The starting design is a 122-residue nanobody that has no well-defined predicted position on its target, a bacterial HicB family protein. Structures and outcomes here are all computed: each effect is judged from a predicted interface, and nothing is measured in a lab.

Target sequence: MSYLKYKGYLGTIEPDLETGELFGKLAFIRDLITYEAETLKALEKAFQESVDGYLESCAELGKSPDQPFKGTFNVRISPELHRKAVLASSNSLNAFVSDAIQEKLMRLGA

Starting nanobody: QVQLQESGGGLVQAGGSLRLSCAASGSLSIGAYMGWYRQAPGKEREFVATIGSRGYPKYADSVKGRFTISRDNAKNTVYLQMNSLKPEDTAVYYCAVSENYLAWRRGEAGYWGQGTQVTVSS

The two are predicted to dock like this:
């Protein structure tokens, strides 16, 4: 529900009930980066350090860091809806889907 | 593939010190935990210490205050400074890498070194 936020990254907040510690991971990216601490204040620091360390490691390795919310995602829909969406789009299925998402979000008060 | 190479083991008198090193070759996962386990003859392998690339060190209770783990990310090398050594610290010490906090918590290491003998005489 709530996320830690730093430099465009989101971090989860999760209890480890066996140790009594808190831990988390960078959310919505493919690389698995974790952090842990004994308190929420320390967890926020550990999260920020893990983001900084991730970016530094990527730079050292010549790797582009994963970014959350790249605008590309996979979904599974019924073959019937897939066919109708393709036939209804004029030039771009991407634009059709983007418009549909925006309409849905506007209906929800976004 | 990651290969781990330990060094620094040996024979030391009780109360003495040793510093273990473990260098990793190859690519480590971003966020990997590097650490040490030990196994005395006839006993199960036990956790000693670990440290993530930006995380806090973790120690087994039996070594807190005597052992210090540190890490040089530029060299992909982890160090274990062992002070105030006791005969019960005698064991083969293994370098190990866990891919993340969760793997470490499950006792899962993706890579192990061959081990280095530490012997503490009374």
């Amino acid at each position: 529900m709530s996320y830690l936020k730093y430099k465009g990254y989101l971090g989860t907040i999760e209890p480890d009930l066996e140790t009594g510690e808190l831990f988390g991971k960078l959310a919505f990216i493919r690389d698995l980066i974790t952090y842990e601490a004994e308190t929420l204040k320390a967890l926020e620091k550990a999260f920020q350090e893990s983001v900084d360390g991730y970016l530094e490691s990527c730079a050292e390795l010549g790797k582009s860091p994963d970014q959350p919310f790249k605008g590309t995602f996979n979904v599974r829909i019924s073959p019937e809806l897939h066919r109708k969406a393709v036939l209804a789009s004029s030039n771009s299925l991407n634009a059709f889907v983007s418009d549909a998402i925006q309409e849905k979000l506007m209906r929800l008060g976004a | 593939q990651v290969q781990l190479q330990e060094s620094g083991g040996g024979l030391v008198q009780a109360g003495g010190s040793l510093r273990l090193s473990c260098a990793a070759s190859g690519s480590l996962s971003i966020g990997a935990y590097m650490g040490w386990y030990r196994q005395a003859p006839g006993k199960e392998r036990e956790f000693v210490a670990t440290i993530g690339s930006r995380g806090y060190p973790k120690y087994a209770d039996s070594v807190k205050g005597r052992f210090t783990i540190s890490r040089d990310n530029a060299k992909n090398t982890v160090y274990l400074q062992m002070n105030s050594l006791k005969p019960e610290d005698t064991a083969v010490y293994y370098c190990a890498v866990s891919e993340n906090y969760l793997a470490w918590r499950r006792g899962e290491a993706g890579y192990w070194g061959q081990g280095t003998q530490v012997t503490v005489s009374s």

Residues are numbered sequentially along each chain, with no antibody numbering scheme. Mutations are always in the binder. Each mutant is built on and compared with the reference, the best design so far, which at first is the starting design.

What happens with Y33M in CDR1 and N100Y in CDR3, which remove one aromatic ring and add another? Neither original residue has an identifiable target partner.

Result: The mutant comes out behind in the prediction and is dropped. Its placement is also uncertain, so contacts cannot explain the loss.

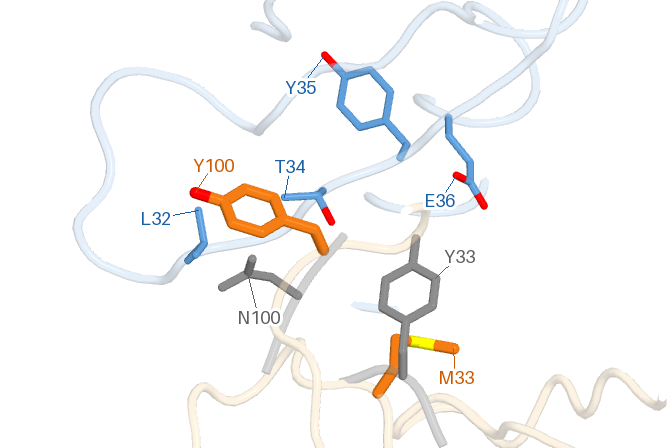
N100Y and Y33M near target L32, T34, Y35 and E36, with old side chains in gray, new ones in orange and target residues in blue. Only one of the repeated predictions is pictured each time, with dashes for its possible hydrogen bonds; the text follows the consensus of the predictions, so the two can differ.

How does CDR3 respond to Y101W and R105N, a larger ring and one less positive charge? The contacts of both old residues are unknown.

Result: The modelled interaction gets weaker, and the reference stays. No reliable arrangement emerges to show which mutation matters.

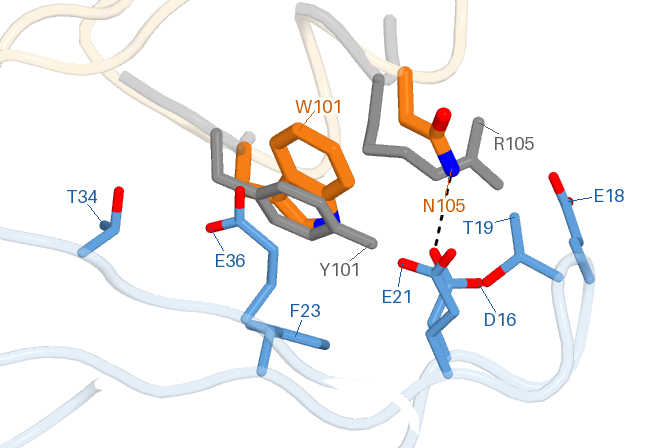
Y101W and R105N with target residues including D16, E21, F23 and E36.

What if R54I and K58T remove positive charge from CDR2? Neither basic residue has an established partner.

Result: Predicted affinity decreases, so the pair is discarded. The binder remains unsettled, leaving the cause open.

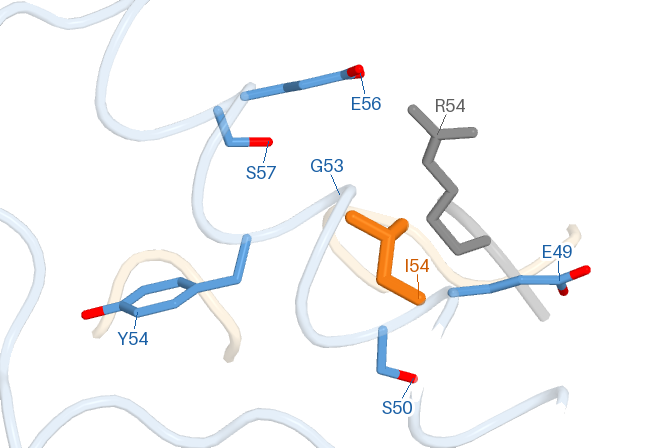
R54I beside target E49, S50, G53, Y54 and S57.

What does N100K do alone, putting a long, positive side chain in place of a CDR3 asparagine with no known contacts?

Result: Lysine is predicted to be harmful and is not kept. There is still no trustworthy interface from which to read a reason.

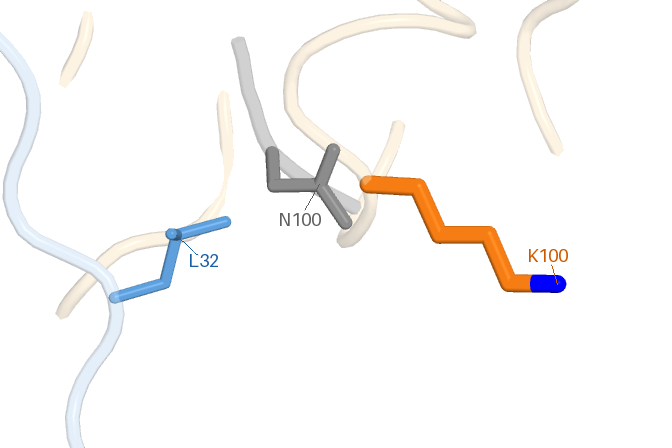
N100K near target L32, with the old binder laid onto the new pose.

What about R105G, which removes the side chain of a CDR3 arginine whose partners are undefined?

Result: This mutant falls behind in the prediction and is set aside. Glycine may cost a useful charge or loosen the loop, but the model is too uncertain to say.

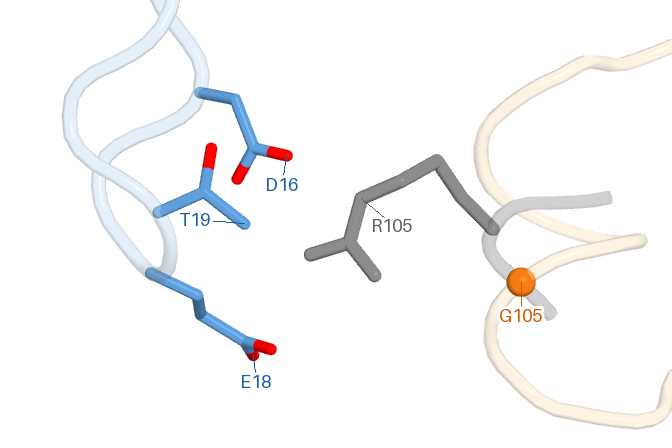
R105G with target D16, E18 and T19.

What follows from R54F and Y56R in CDR2, together with S98A in CDR3? None of the old residues has a dependable contact.

Result: The modelled interaction gets stronger, and this mutant becomes the reference, now with a defined position on the target. Binder F54 rests against target I33 and the helix residues S50, G53 and Y54. Binder R56 only grazes target E36 and E49, and binder A98 has no consistent partner. The phenylalanine is a plausible anchor, since a flat ring can lie close to a helix where glycine leaves room, though the three mutations share the credit.

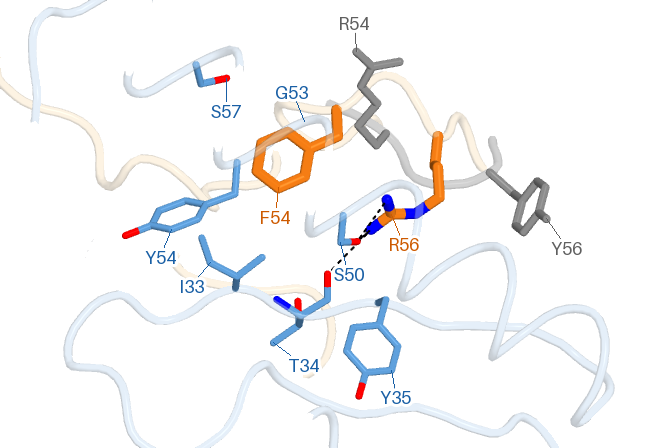
R54F and Y56R with target residues including I33, Y35, S50, G53 and Y54.

How does the binder fare with I30R in CDR1 and F54D and K58N in CDR2? In the reference, I30 touches target D31, Y54 and S57, F54 covers target I33 and the helix, and K58 lies against target E36.

Result: Predicted affinity decreases sharply, the binder's placement becomes uncertain, and the mutant is rejected. Charging two hydrophobic contact residues probably spoils their packing, and losing a lysine beside a glutamate may add to the cost.

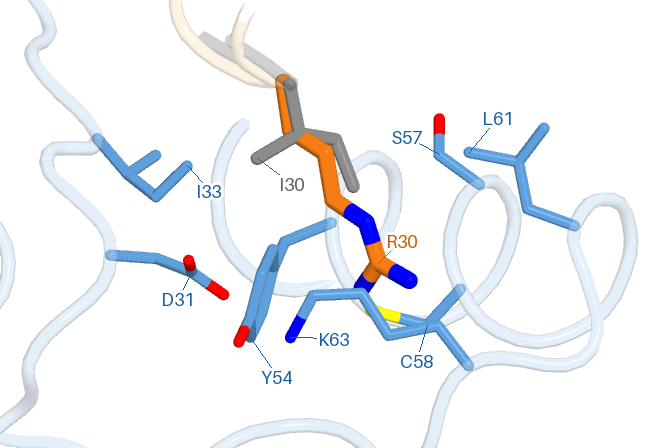
I30R near target D31, Y54, S57 and C58, with the mutant laid onto the earlier design's pose.

What if F54R and R56Y restore the original CDR2, while E108D shortens an acid in CDR3? F54 sits on target I33 and the helix, R56 brushes target E36 and E49, and E108 has no regular contact.

Result: The combination is predicted to be harmful and is dropped. The defined interface disappears even though binder A98 remains. This suggests that the CDR2 pair drove the earlier gain, although E108D clouds the comparison.

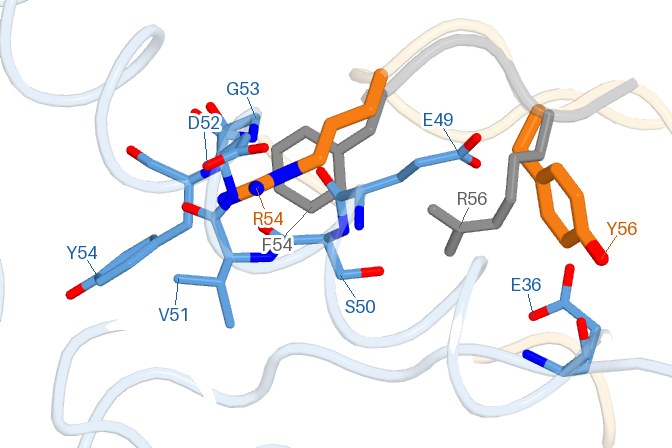
F54R and R56Y near target E36, E49, S50 and Y54, with the mutant laid onto the earlier design's pose.

What is the effect of L102R, which replaces a CDR3 leucine lying against target F23?

Result: Arginine comes out ahead in the prediction and joins the reference. It keeps the F23 contact and adds a salt bridge to target D16. Elsewhere, binder R56 settles against target A46, while binder N100 leaves target L32 and binder Y101 loses a hydrogen bond to target E21. Arginine probably suits this strand surface because its stem can pack like leucine while its charged tip reaches an acid.

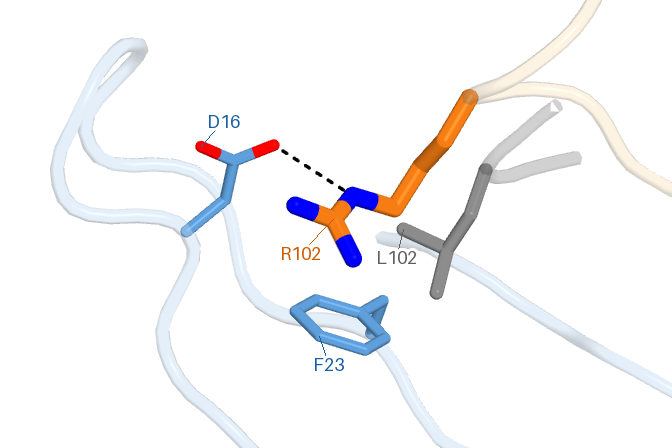
L102R with target D16 and F23.

What happens when I30S puts a small, polar residue in CDR1? The isoleucine nestles against target D31, Y54, S57 and C58.

Result: The modelled interaction gets much weaker, so I30 stays. This single mutation leaves the whole binder without a reliable position. Serine likely lacks the nonpolar bulk to fill the space against the target helix.

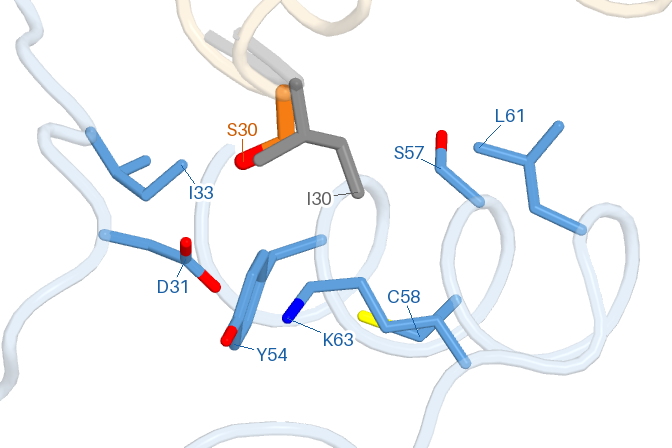
I30S near target D31, Y54, S57 and C58, with the mutant laid onto the earlier design's pose.

Where do S53N and R56H in CDR2 and R102I in CDR3 lead? Binder S53 has no lasting contact, R56 touches target A46, and R102 engages target D16 and F23.

Result: Predicted affinity decreases, and the reference is unchanged. The mutant cannot be placed with confidence. Isoleucine cannot form a salt bridge, and histidine is shorter than arginine and mostly neutral, so lost charge is a reasonable but unproven explanation.

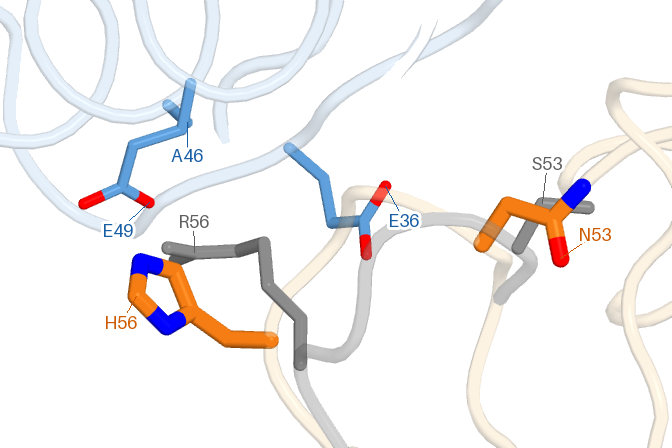
R56H and S53N with target E36, A46 and E49.

What do the hydrophobic replacements G31L, F54I and R102F bring to the three CDRs? Binder G31 skims target L32 and I33, F54 lies on target I33 and the helix, and R102 contacts target D16 and F23.

Result: The mutant comes out far behind in the prediction, with no settled interface, and is discarded. Leucine may crowd the space at position 31, branched isoleucine may fit worse than a flat ring, and phenylalanine cannot pair with an acid. These effects cannot be separated.

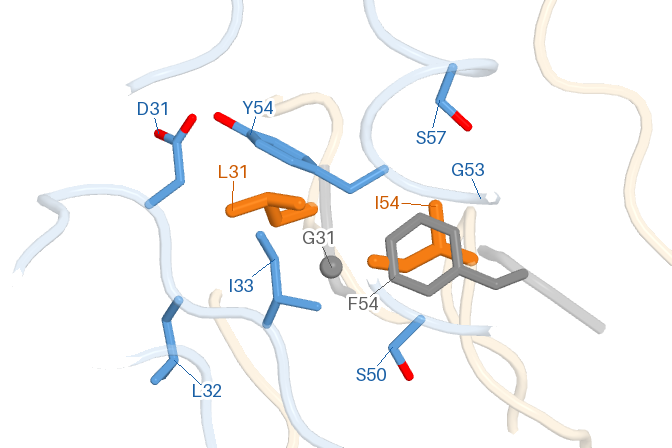
F54I and G31L with target residues including L32, I33, G53 and Y54.

How do N100D and W104M in CDR3 turn out? The asparagine touches target T34, while the tryptophan makes no sustained contact.

Result: Predicted affinity increases greatly, making this the new reference. Binder D100 still touches target T34, M104 has no steady partner either, and binder R102 gains a salt bridge to target E14. The mutated residues' own contacts do not explain the gain. One or both may help shape the loop that presents R102.

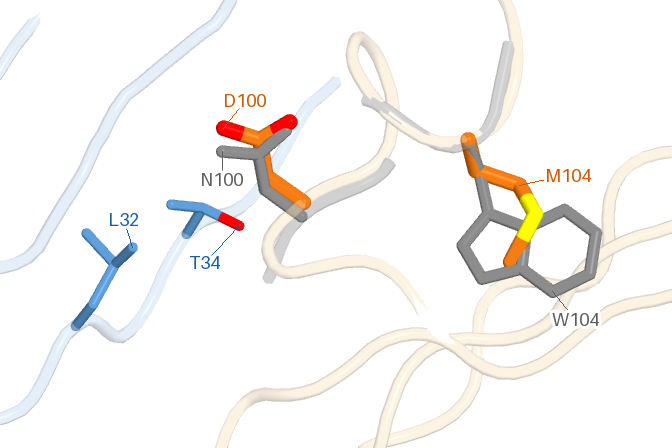
N100D and W104M with target L32 and T34.

What if Y33R in CDR1 and R56Y in CDR2 exchange a tyrosine and an arginine? Binder Y33 leans on target E36 and hydrogen-bonds to it. Binder R56 now forms a salt bridge with target E36, hydrogen-bonds to target S50 and the T34 backbone, and touches target Y35 and A46.

Result: The exchange is predicted to be very harmful and is not kept. Yet the new residues do find partners. Binder R33 forms a salt bridge with target E36 and hydrogen-bonds to target T34, including its backbone. Binder Y56 rests on target A46 and E49, hydrogen-bonding to the latter. These contacts apparently cannot replace the tyrosine's packing and the arginine's links between strand and helix.

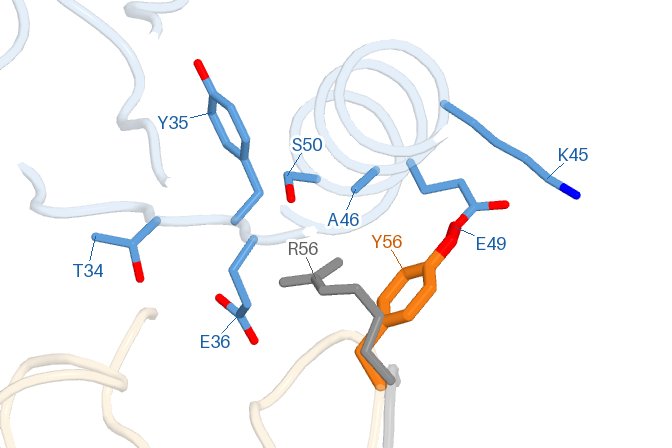
R56Y with target residues including T34, E36, A46, E49 and S50.

What comes of G31S and Y33R in CDR1 with Y101R in CDR3? Binder G31 lightly touches target L32 and I33, Y33 packs and hydrogen-bonds with target E36, and Y101 lies against target F23 and E36.

Result: The modelled interaction becomes far weaker and loses its defined geometry, so the reference stands. Although target E36 is acidic, the nearby surface may need the tyrosine rings more than extra positive charge. G31S could also contribute.

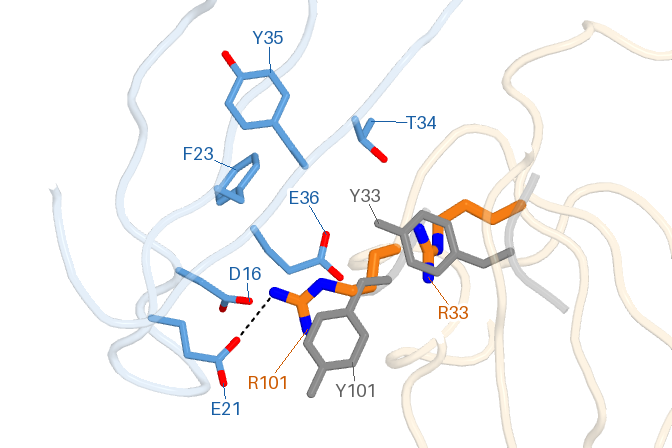
Y101R and Y33R with target residues including E21, F23, T34 and E36.

How does the design respond to Y33T in CDR1 plus F54Y and R56Y in CDR2? Y33 holds target E36, F54 covers target I33 and the helix, and R56 links target T34, Y35 and E36 with A46 and S50.

Result: Predicted affinity falls steeply, no dependable complex emerges, and the mutant is dropped. Threonine may be too short to reach target E36, and tyrosine at 56 cannot keep the salt bridge. The added hydroxyl at 54 cannot be judged separately.

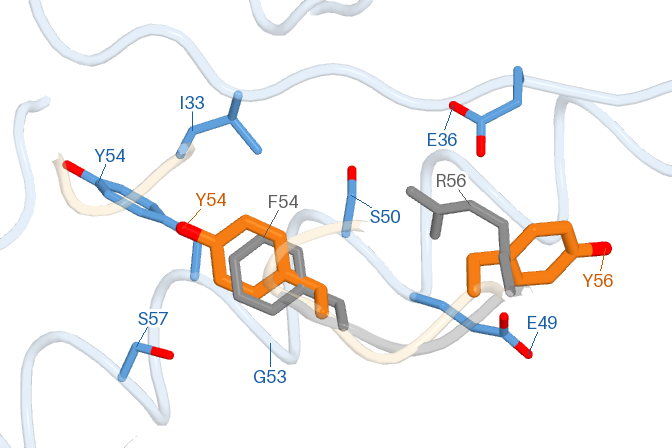
F54Y and R56Y with target residues including I33, E36, E49, S50 and Y54.

What is the effect of A32S in CDR1 with G52D and S53G in CDR2? None of these binder residues touches the target consistently.

Result: The set is predicted to be helpful and is carried forward. The new residues also lack regular target contacts, but binder I30 gives up target D31 and gains target I33, L61 and K63. An indirect change in loop shape may seat the isoleucine better, though no single mutation can be credited.

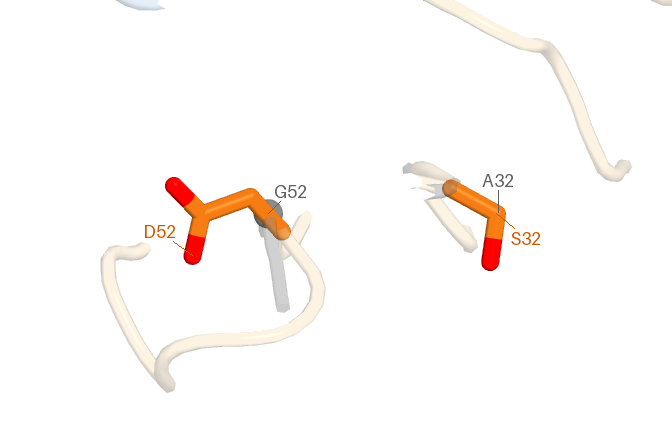
A32S and G52D, with no target residue close enough to be drawn.

This last mutant is the best overall. It carries A32S, G52D, S53G, R54F, Y56R, S98A, N100D, L102R and W104M, has a confidently modelled interface, and comes out far ahead of the starting design in the prediction.

Final nanobody: QVQLQESGGGLVQAGGSLRLSCAASGSLSIGSYMGWYRQAPGKEREFVATIDGFGRPKYADSVKGRFTISRDNAKNTVYLQMNSLKPEDTAVYYCAVAEDYRAMRRGEAGYWGQGTQVTVSS

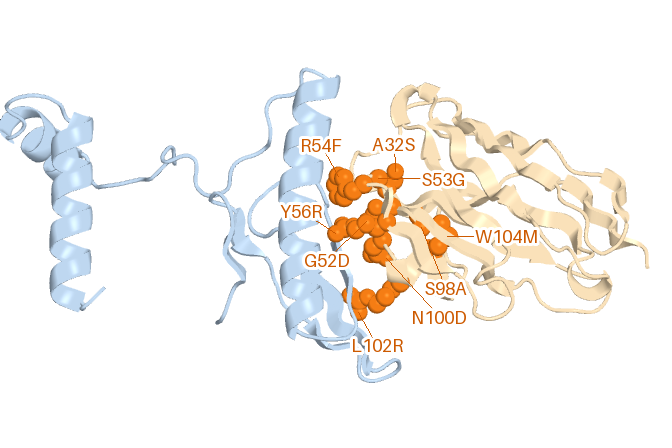
The whole final complex, with the target in pale blue, the binder in pale orange and side chains that differ from the start as orange spheres.

For this target, the predictions favor hydrophobic packing against the helix and I33. Binder I30 supplies nonpolar bulk against target I33, Y54, S57, L61 and K63, while binder F54 lays a ring on target I33, S50, G53 and Y54. On the strands, they favor tyrosines: binder Y33 hydrogen-bonds to target E36, and binder Y101 rests on target F23 and E36. Binder E99 and D100 touch target L32 and T34.

They also favor long, positive side chains that reach the target's acids. In the final model, binder R56 pairs with target E49 and hydrogen-bonds to S50 and the A46 backbone. Binder K58 pairs with target E36, binder R102 with target E14 while touching F23, and binder R106 with target D16. The partners of R56 and R102 shift between models, so reach and charge may matter more than an exact pairing. Residues without direct contacts also deserve exploring, as the changes at 32, 52 and 53 suggest.

The clearest thing to avoid is a small, polar residue at binder position 30. The predictions also disfavor enlarging G31 or replacing Y33, F54, R56, K58, Y101 or R102, although that evidence comes from combined mutations. Positive charge alone is not enough: N100K and both mutants with arginine in place of tyrosine at 33 come out behind in the prediction.